# Editing an antibody against a DUF2007 protein

The target is a DUF2007 domain-containing protein from Bacteroidota.

Target sequence: MEKEWKRIYISNKIHLVEIVRAVLADNDIPSVVVDKRDSSYISIGDIEVYVSEENAILAQVLIEQNSL

Starting antibody Fv, numbered sequentially along each chain: VH: QVQLQESGPGLVKPSETLSLTCTVSGGSISSSMYNWGWIRQPPGKGLEWIGSIYYSGSAAYNPSLKSRVTISVDTSKNQFSLKMNSMTAADTAVYYCAREDHIILNPYEGTFAIYFDYWGQGTLVTVSS VL: QSALTQPPSVSGAPGQRVAISCTGSSANIGGGQPVHWYQQLPRTAPKLLIYGVDKRPSGVPDRFSGSQSGTSASLVITGLQPEDEADYFCQSVDTSLNAFVFGTGTKVTVL

Predicted structure:
Amino acid sequence: MEKEWKRIYISNKIHLVEIVRAVLADNDIPSVVVDKRDSSYISIGDIEVYVSEENAILAQVLIEQNSL
Amino acid sequence: QVQLQESGPGLVKPSETLSLTCTVSGGSISSSMYNWGWIRQPPGKGLEWIGSIYYSGSAAYNPSLKSRVTISVDTSKNQFSLKMNSMTAADTAVYYCAREDHIILNPYEGTFAIYFDYWGQGTLVTVSS
Amino acid sequence: QSALTQPPSVSGAPGQRVAISCTGSSANIGGGQPVHWYQQLPRTAPKLLIYGVDKRPSGVPDRFSGSQSGTSASLVITGLQPEDEADYFCQSVDTSLNAFVFGTGTKVTVL
Repeated sequence: MEKEWKRIYISNKIHLVEIVRAVLADNDIPSVVVDKRDSSYISIGDIEVYVSEENAILAQVLIEQNSL
Repeated sequence: QVQLQESGPGLVKPSETLSLTCTVSGGSISSSMYNWGWIRQPPGKGLEWIGSIYYSGSAAYNPSLKSRVTISVDTSKNQFSLKMNSMTAADTAVYYCAREDHIILNPYEGTFAIYFDYWGQGTLVTVSS
Repeated sequence: QSALTQPPSVSGAPGQRVAISCTGSSANIGGGQPVHWYQQLPRTAPKLLIYGVDKRPSGVPDRFSGSQSGTSASLVITGLQPEDEADYFCQSVDTSLNAFVFGTGTKVTVL
């Protein structure tokens, strides 16, 4: 599996992340959330949203259009 | 190009506290993209991760050292720091600061590559009794 | 103590191929944690050489390659050159130690 996943959104506010996920889902874009604030190992950081590389540009456009 | 530079005393007496600072230039420590780490290397030996910090102040530590280590960040100075209590001869090492980067390889399986892409030149700290 | 074991040294003549192993356990490499490699030239800081198993940062020649399978990873240097004489360290995550762990280190000697 060589396809890359791109981080298209990062926030420390879970409600904004949930809005981003909903916008992406409405446009049939699968997304995955990585919450680095709450980790069972040495991960530290914020909440990150990833999409496949083929969807990255569209996802970014949707986020901008929704003022996110 | 980001650059990291360690500073602090080269000699520490046994039982005292080591205090080191890493100054970041050519980039901002306030980046959500990176964490900032401390790694040490005893002379002629391998590398040991001490801990890492995110610019918010959230930190992770090597559990073997956690009881005596504090890492902090000062975003106004673009610096992060290491304090290590109760130094002994075994703590004699070159201390490096480094930028911690990551990529996600497979989000469904939780596979992350977490590595240190830029390193300071290192500073030798000798604990002499 | 060392979660990742490397041979202490390997050697080769200029132009030859050398391989450096990094052997772990189910708590790290065997659990799917990717391996990264660092080159440490004499009296210098480590430099990232390979990340995410097989990816090269900009500026690292394609004669350096990495792979990972089972509980082990490998760094291969083809077309060995005198400037490759250095110490090489692997690194991964160990979920039982809850720490980044580095390999024991391998000195590459160019004959």

All structures and binding changes here are computed predictions, unconfirmed by measurement.

## Round 1

Q: Heavy Ser31, in CDR-H1, has no stable contact with the target. What does Ser31Thr do?

A: Computed binding goes up, and the variant becomes the incumbent. Threonine makes no stable contact either, while heavy Asn35 loses its hydrogen bond to the target Ile44 backbone. The contacts do not explain the gain.

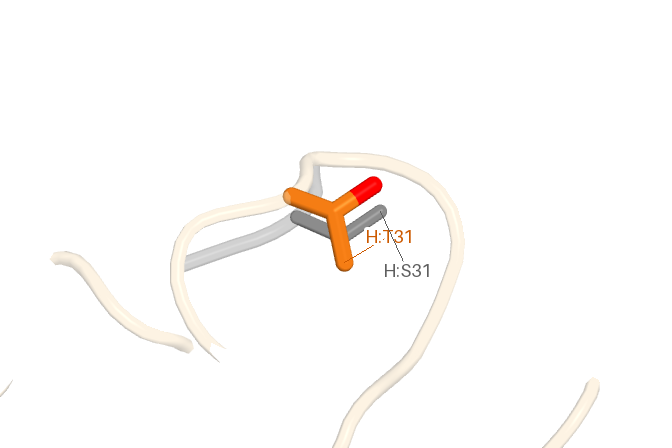
Heavy Ser31Thr, old side chain gray and new orange, with no target residue (blue in close-ups) near enough to draw. Each close-up shows one of several predicted models, with close polar atoms joined by dashes; the description keeps to bonds found in a majority of the models.

## Round 2

Q: Heavy Ser32 hydrogen-bonds to target Arg7, and heavy Pro107, in CDR-H3, rests against target Trp5, Val32 and Tyr50. How do Ser32Gly and Pro107Ile fare together?

A: The pair is predicted to bind more weakly, so the incumbent stays. Glycine loses the bonds to Arg7, isoleucine misses Tyr50, and heavy Tyr108 leaves Trp5 and Val32. These losses may explain the drop, but neither edit can be singled out.

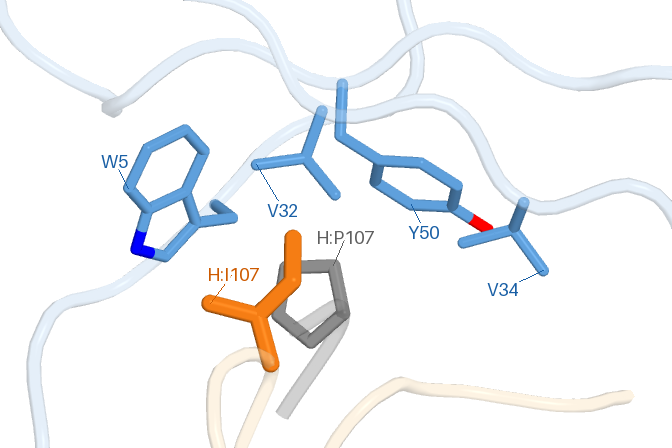
Heavy Pro107Ile with target Trp5, Val32, Val34 and Tyr50.

## Round 3

Q: Light Ala99, in CDR-L3, only grazes target Ile42. What comes of Ala99Thr?

A: Computed binding is about unchanged, and the edit is not kept. Threonine also just grazes Ile42, suggesting that this side chain matters little. New packing elsewhere, against target Tyr41 and Ile42, brings no evident benefit.

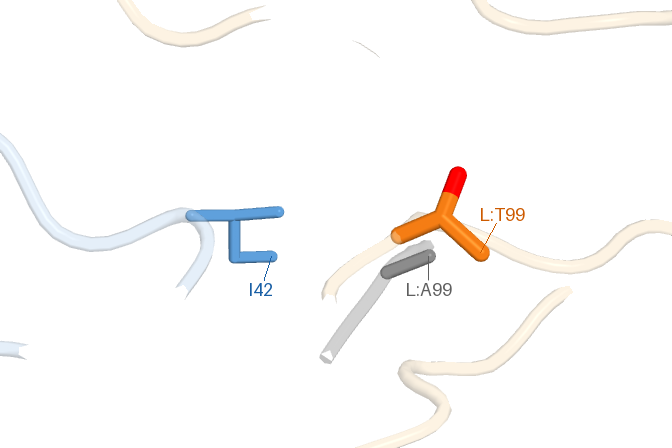
Light Ala99Thr with target Ile42.

## Round 4

Q: Heavy Asn35 lies against target Ile44, heavy Ser58 brushes the same residue, and heavy Gly110 skims target Tyr41. What happens with Asn35Phe, Ser58Tyr and Gly110Asp?

A: The calculation strongly disfavors the trio, and it is dropped. The antibody cannot be placed reliably on the target, so its new contacts are unknown. Added aromatic bulk, a new charge or lost glycine flexibility could each be responsible.

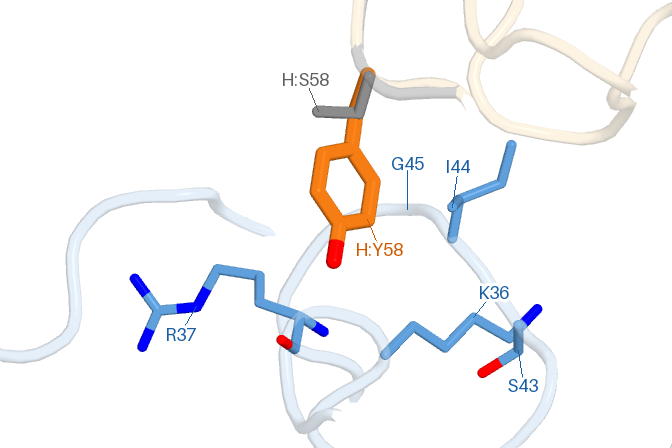
Heavy Ser58Tyr, laid onto the earlier pose, with target Lys36, Arg37, Ser43, Ile44 and Gly45.

## Round 5

Q: Heavy Ser32 hydrogen-bonds to target Arg7, while heavy Ala59, in CDR-H2, hardly reaches target Ile44. What about Ser32Gly with Ala59Thr?

A: Computed binding goes down, and the incumbent stands. Threonine stays peripheral, and glycine again loses Arg7, although the heavy Met33 backbone gains a bond to it. Glycine may be costly in this pose, but it has not been tested alone here.

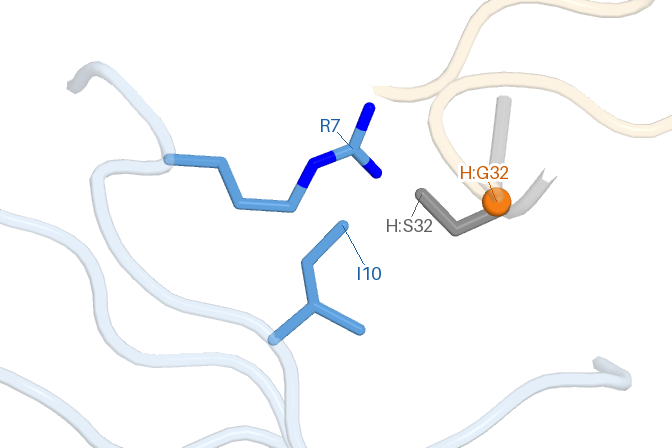
Heavy Ser32Gly with target Arg7 and Ile10.

## Round 6

Q: Heavy Tyr54, in CDR-H2, covers target Ile44, Gly45 and Asp46 and hydrogen-bonds to Asp46. Heavy Pro107 meets target Trp5, Val32 and Tyr50. What follows from Tyr54Ile and Pro107Met?

A: This variant is predicted to bind more tightly, and both edits are carried forward. The pose shifts: isoleucine contacts target Ile10 and Ile44, while methionine retains Trp5 and Val32. Heavy Met33 reaches target Gln60, and heavy Asn35 bonds to target Arg7. A compact hydrophobic residue plausibly suits the target's isoleucines, though this round cannot separate the edits.

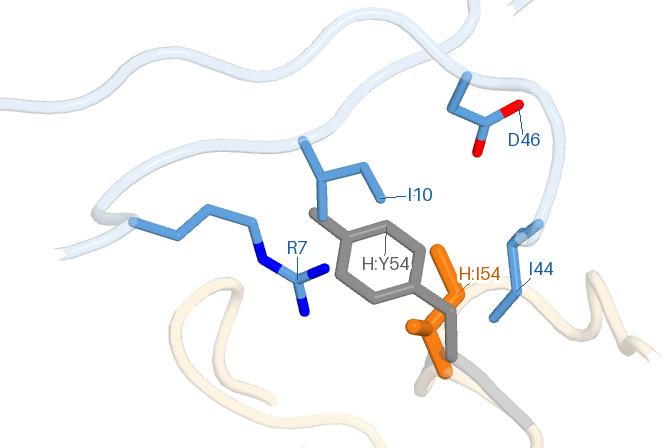
Heavy Tyr54Ile, the old binder laid onto the new pose, with target Arg7, Ile10, Ile44 and Asp46.

## Round 7

Q: Heavy Ser32 now touches target Tyr9 and bonds through its backbone to target Arg7. Heavy Ile114 just brushes target Tyr41. How do Ser32Lys and Ile114Trp perform?

A: Computed binding goes down sharply, and neither is kept. Lysine lies against target Ile10 and tryptophan against target Lys36. The pose moves, separating heavy Ile54 from Ile10, heavy Met33 from target Gln60 and heavy Asn35 from Arg7. One or both larger side chains may not fit the incumbent's arrangement.

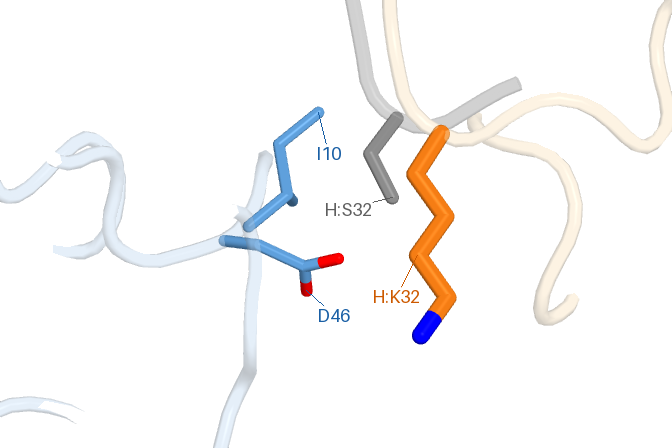
Heavy Ser32Lys, the old binder laid onto the new pose, with target Ile10 and Asp46.

## Round 8

Q: With heavy Ser32 still contacting target Arg7 and Tyr9, what does Ser32Gly do alone?

A: It is predicted to be helpful and joins the incumbent. Glycine gives up Tyr9 but keeps the backbone bond to Arg7. The heavy Tyr34 backbone now bonds to Arg7 too, and heavy Tyr55 bonds to the target Ile10 backbone. Removing the side chain may let the loops settle in the shifted pose. Rounds 2 and 5 start from a different pose and include other edits, which could explain the contrast.

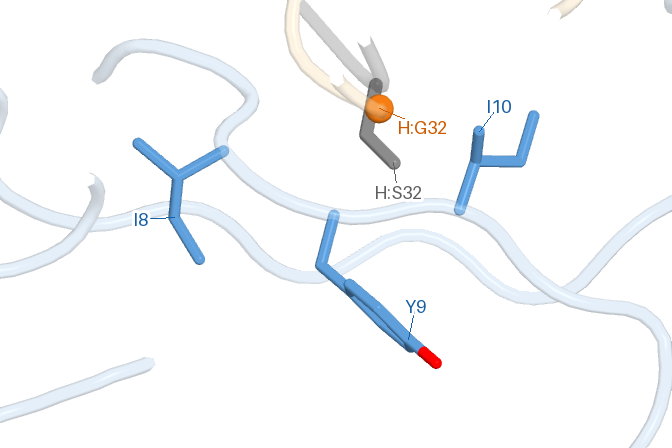
Heavy Ser32Gly with target Ile8, Tyr9 and Ile10.

## Round 9

Q: Heavy Ile54 sits against target Ile10 and Ile44. What is the effect of the reversion Ile54Tyr?

A: The variant is predicted to bind far more weakly, so isoleucine stays. Tyrosine recovers its old contacts, including the bond to target Asp46, but the pose shifts and heavy Gly32 and Tyr34 lose their backbone bonds to target Arg7. This isolated edit suggests that isoleucine matters by permitting the pose in which those bonds form.

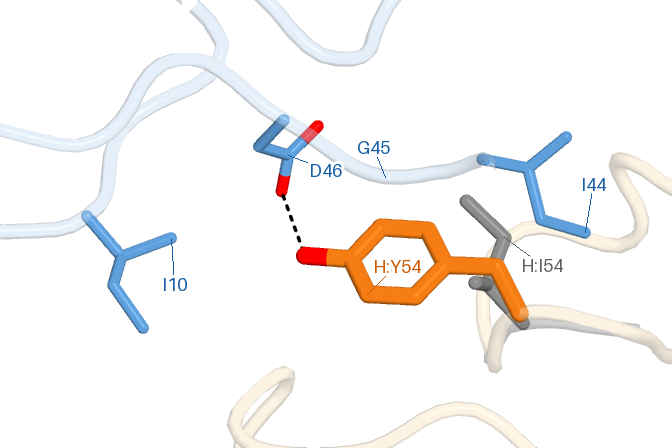
Heavy Ile54Tyr, the old binder laid onto the new pose, with target Ile10, Ile44, Gly45 and Asp46.

## Round 10

Q: Heavy Ser58 lightly touches target Ile44 and Asp46, heavy Met107 rests on target Trp5 and Val32, and light Ala99 grazes target Ile42. What do Ser58Glu, Met107Ile and Ala99Thr do together?

A: The calculation favors the set, and all three enter the incumbent. Glutamate packs against Ile44, despite the nearby negative charge of Asp46, while the other two keep their predecessors' contacts. The added packing or the stiffer isoleucine may help, but neither is isolated.

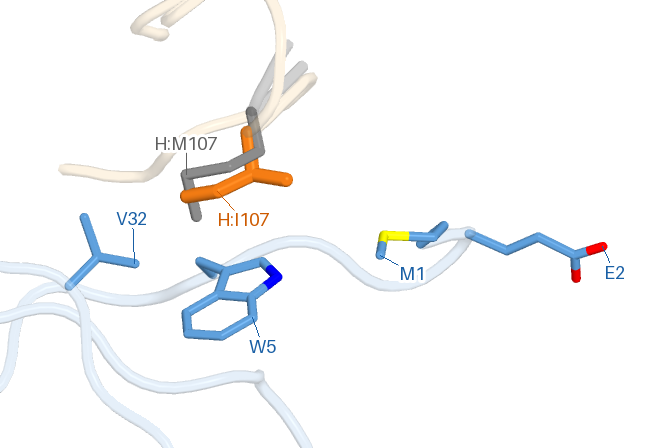
Heavy Met107Ile with target Met1, Glu2, Trp5 and Val32.

## Round 11

Q: Heavy Met33 contacts target Ile8 and Gln60, and light Thr99 skims target Ile42. Where do Met33Asn and Thr99Val lead?

A: Together they are predicted to be harmless but no improvement, leaving the incumbent in place. Asparagine keeps Gln60 and loses Ile8, while valine remains at the edge of Ile42. The Ile8 contact may be dispensable.

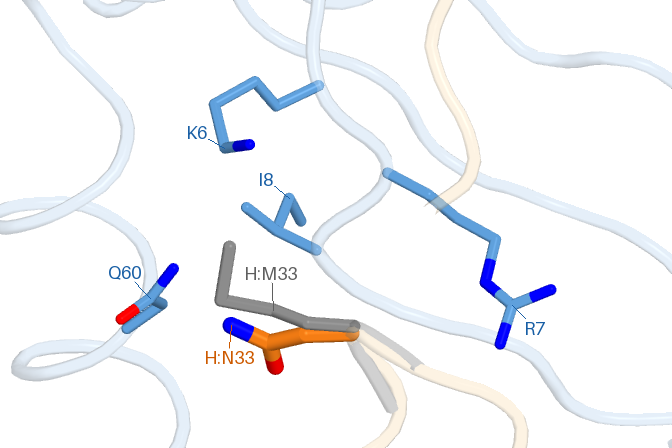
Heavy Met33Asn with target Lys6, Arg7, Ile8 and Gln60.

## Round 12

Q: Light Tyr51, a framework residue, lies against target Glu4 and hydrogen-bonds to it. What does Tyr51Arg change?

A: Computed binding stays roughly level, and tyrosine is retained. Arginine forms a salt bridge with Glu4, and heavy Leu105 replaces heavy Ile103 against that residue. Pairing charges means shedding water, so the bridge may be worth no more than the contacts it replaces.

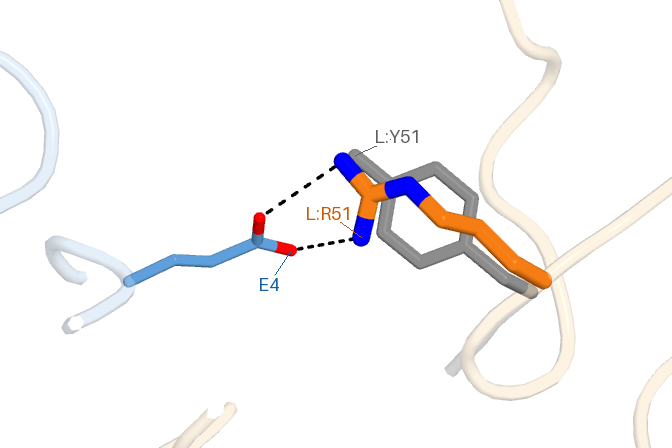
Light Tyr51Arg with target Glu4.

## Round 13

Q: The heavy Gly32 backbone bonds to target Arg7, and light Tyr51 engages target Glu4. How do Gly32Ser and Tyr51Phe compare?

A: The pair is predicted to be harmful and is set aside. Serine keeps the Arg7 bond and regains target Tyr9, but the bonds that heavy Tyr34 and Tyr55 gain in round 8 disappear. Phenylalanine, lacking the hydroxyl, scarcely reaches Glu4. Round 8 implicates serine, while phenylalanine's share is uncertain.

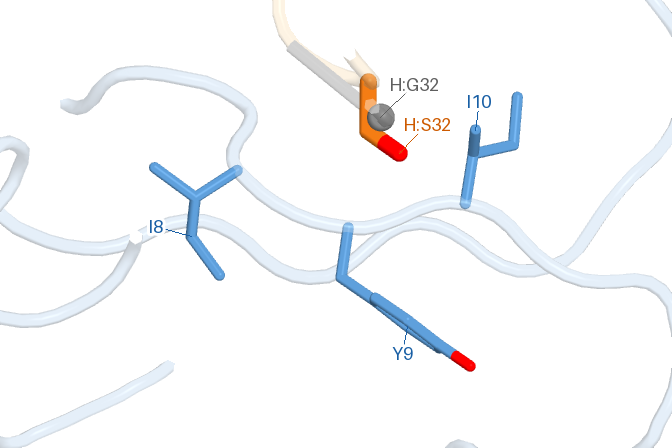
Heavy Gly32Ser with target Ile8, Tyr9 and Ile10.

## Round 14

Q: Heavy Ile103 lies along target Glu4 and Lys6, heavy Phe112 spans target Val34, Lys36 and Tyr50, and light Asn98 bonds to the target Ser40 backbone. What results from Ile103Asn, Phe112Ile and Asn98Met?

A: Computed binding goes down steeply, and the incumbent is unchanged. Asparagine bonds to Glu4 but leaves Lys6, isoleucine retains only Val34, and methionine trades the hydrogen bond for packing against target Ser40 and Tyr41. Heavy His102 also loses a bond to target Arg7. Reduced CDR-H3 coverage is a plausible cause, though any of the edits could contribute.

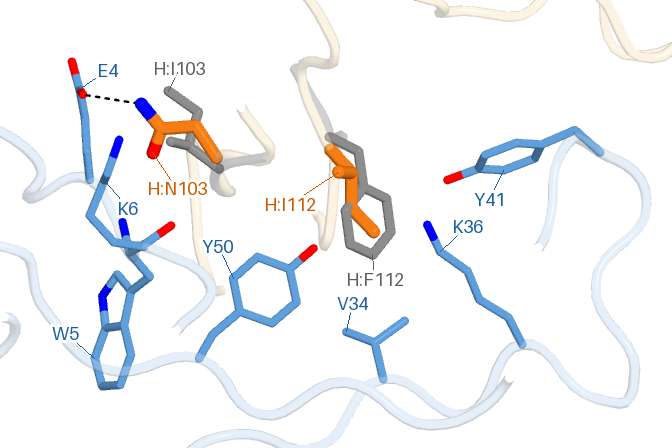
Heavy Ile103Asn and Phe112Ile with target residues including Glu4, Lys6, Val34, Lys36 and Tyr50.

## Round 15

Q: Heavy Ser52, in CDR-H2, makes only glancing contact with target Ile44. How does Ser52Leu fare?

A: It is disfavored by the calculation, so serine remains. Leucine does pack against Ile44, but light Asn98 loses its bond to the target Ser40 backbone. The extra bulk may disturb the fit of this target loop.

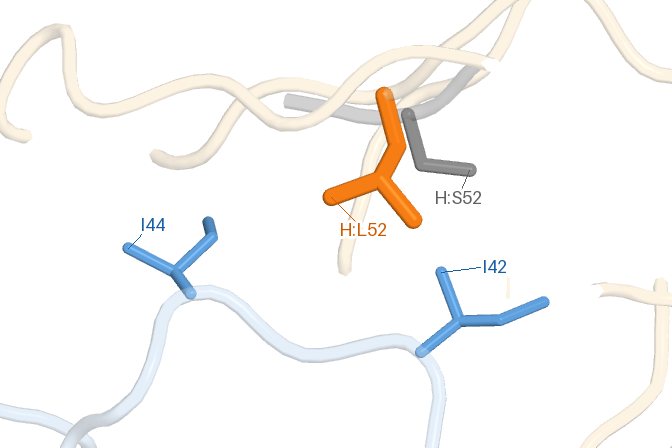
Heavy Ser52Leu with target Ile42 and Ile44.

## The resulting design and its lessons

The overall best is the round 10 design, predicted to bind far more tightly than the start, with a confidently modelled interface. It carries heavy Ser31Thr, Ser32Gly, Tyr54Ile, Ser58Glu and Pro107Ile, plus light Ala99Thr.

Final sequence: VH: QVQLQESGPGLVKPSETLSLTCTVSGGSISTGMYNWGWIRQPPGKGLEWIGSIIYSGEAAYNPSLKSRVTISVDTSKNQFSLKMNSMTAADTAVYYCAREDHIILNIYEGTFAIYFDYWGQGTLVTVSS VL: QSALTQPPSVSGAPGQRVAISCTGSSANIGGGQPVHWYQQLPRTAPKLLIYGVDKRPSGVPDRFSGSQSGTSASLVITGLQPEDEADYFCQSVDTSLNTFVFGTGTKVTVL

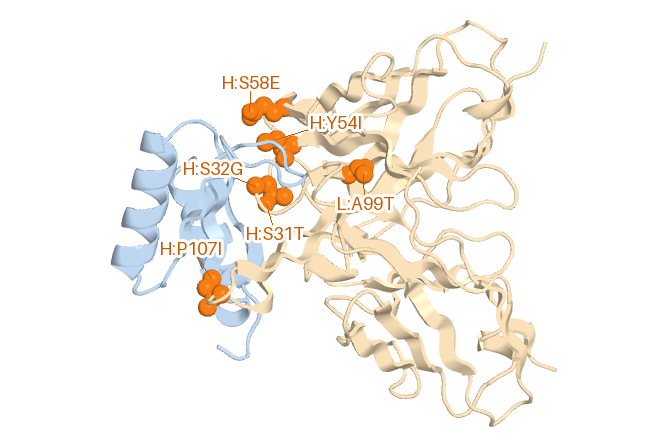
The final complex, target pale blue and binder pale orange, with side chains that differ from the start as orange spheres.

The predictions favor hydrogen bonds along the target strand from Trp5 to Ile10, flanked by hydrophobic packing. Heavy His102 and Ile104 pair backbone to backbone with that strand, heavy Gly32, Tyr34 and Asn35 bond to target Arg7, and heavy Asp101 forms a salt bridge with target Lys6. The best-supported choices are isoleucine at heavy 54 and, in the accompanying pose, glycine at heavy 32.

The favored model also places hydrophobic heavy Ile103, Ile107 and Phe112 over the target's strands. Heavy Trp49 and light Val93 and Phe100 surround target Ile42, while light Tyr51 and Asn98 supply polar partners for target Glu4 and Ser40. Most of these positions are not tested individually.

The calculations argue against tyrosine at heavy 54, leucine at heavy 52, and the tested combinations that add bulk at heavy 32 or 35 or reduce CDR-H3 packing. A new local contact appears to be a poor trade when it costs hydrogen bonds across the wider interface.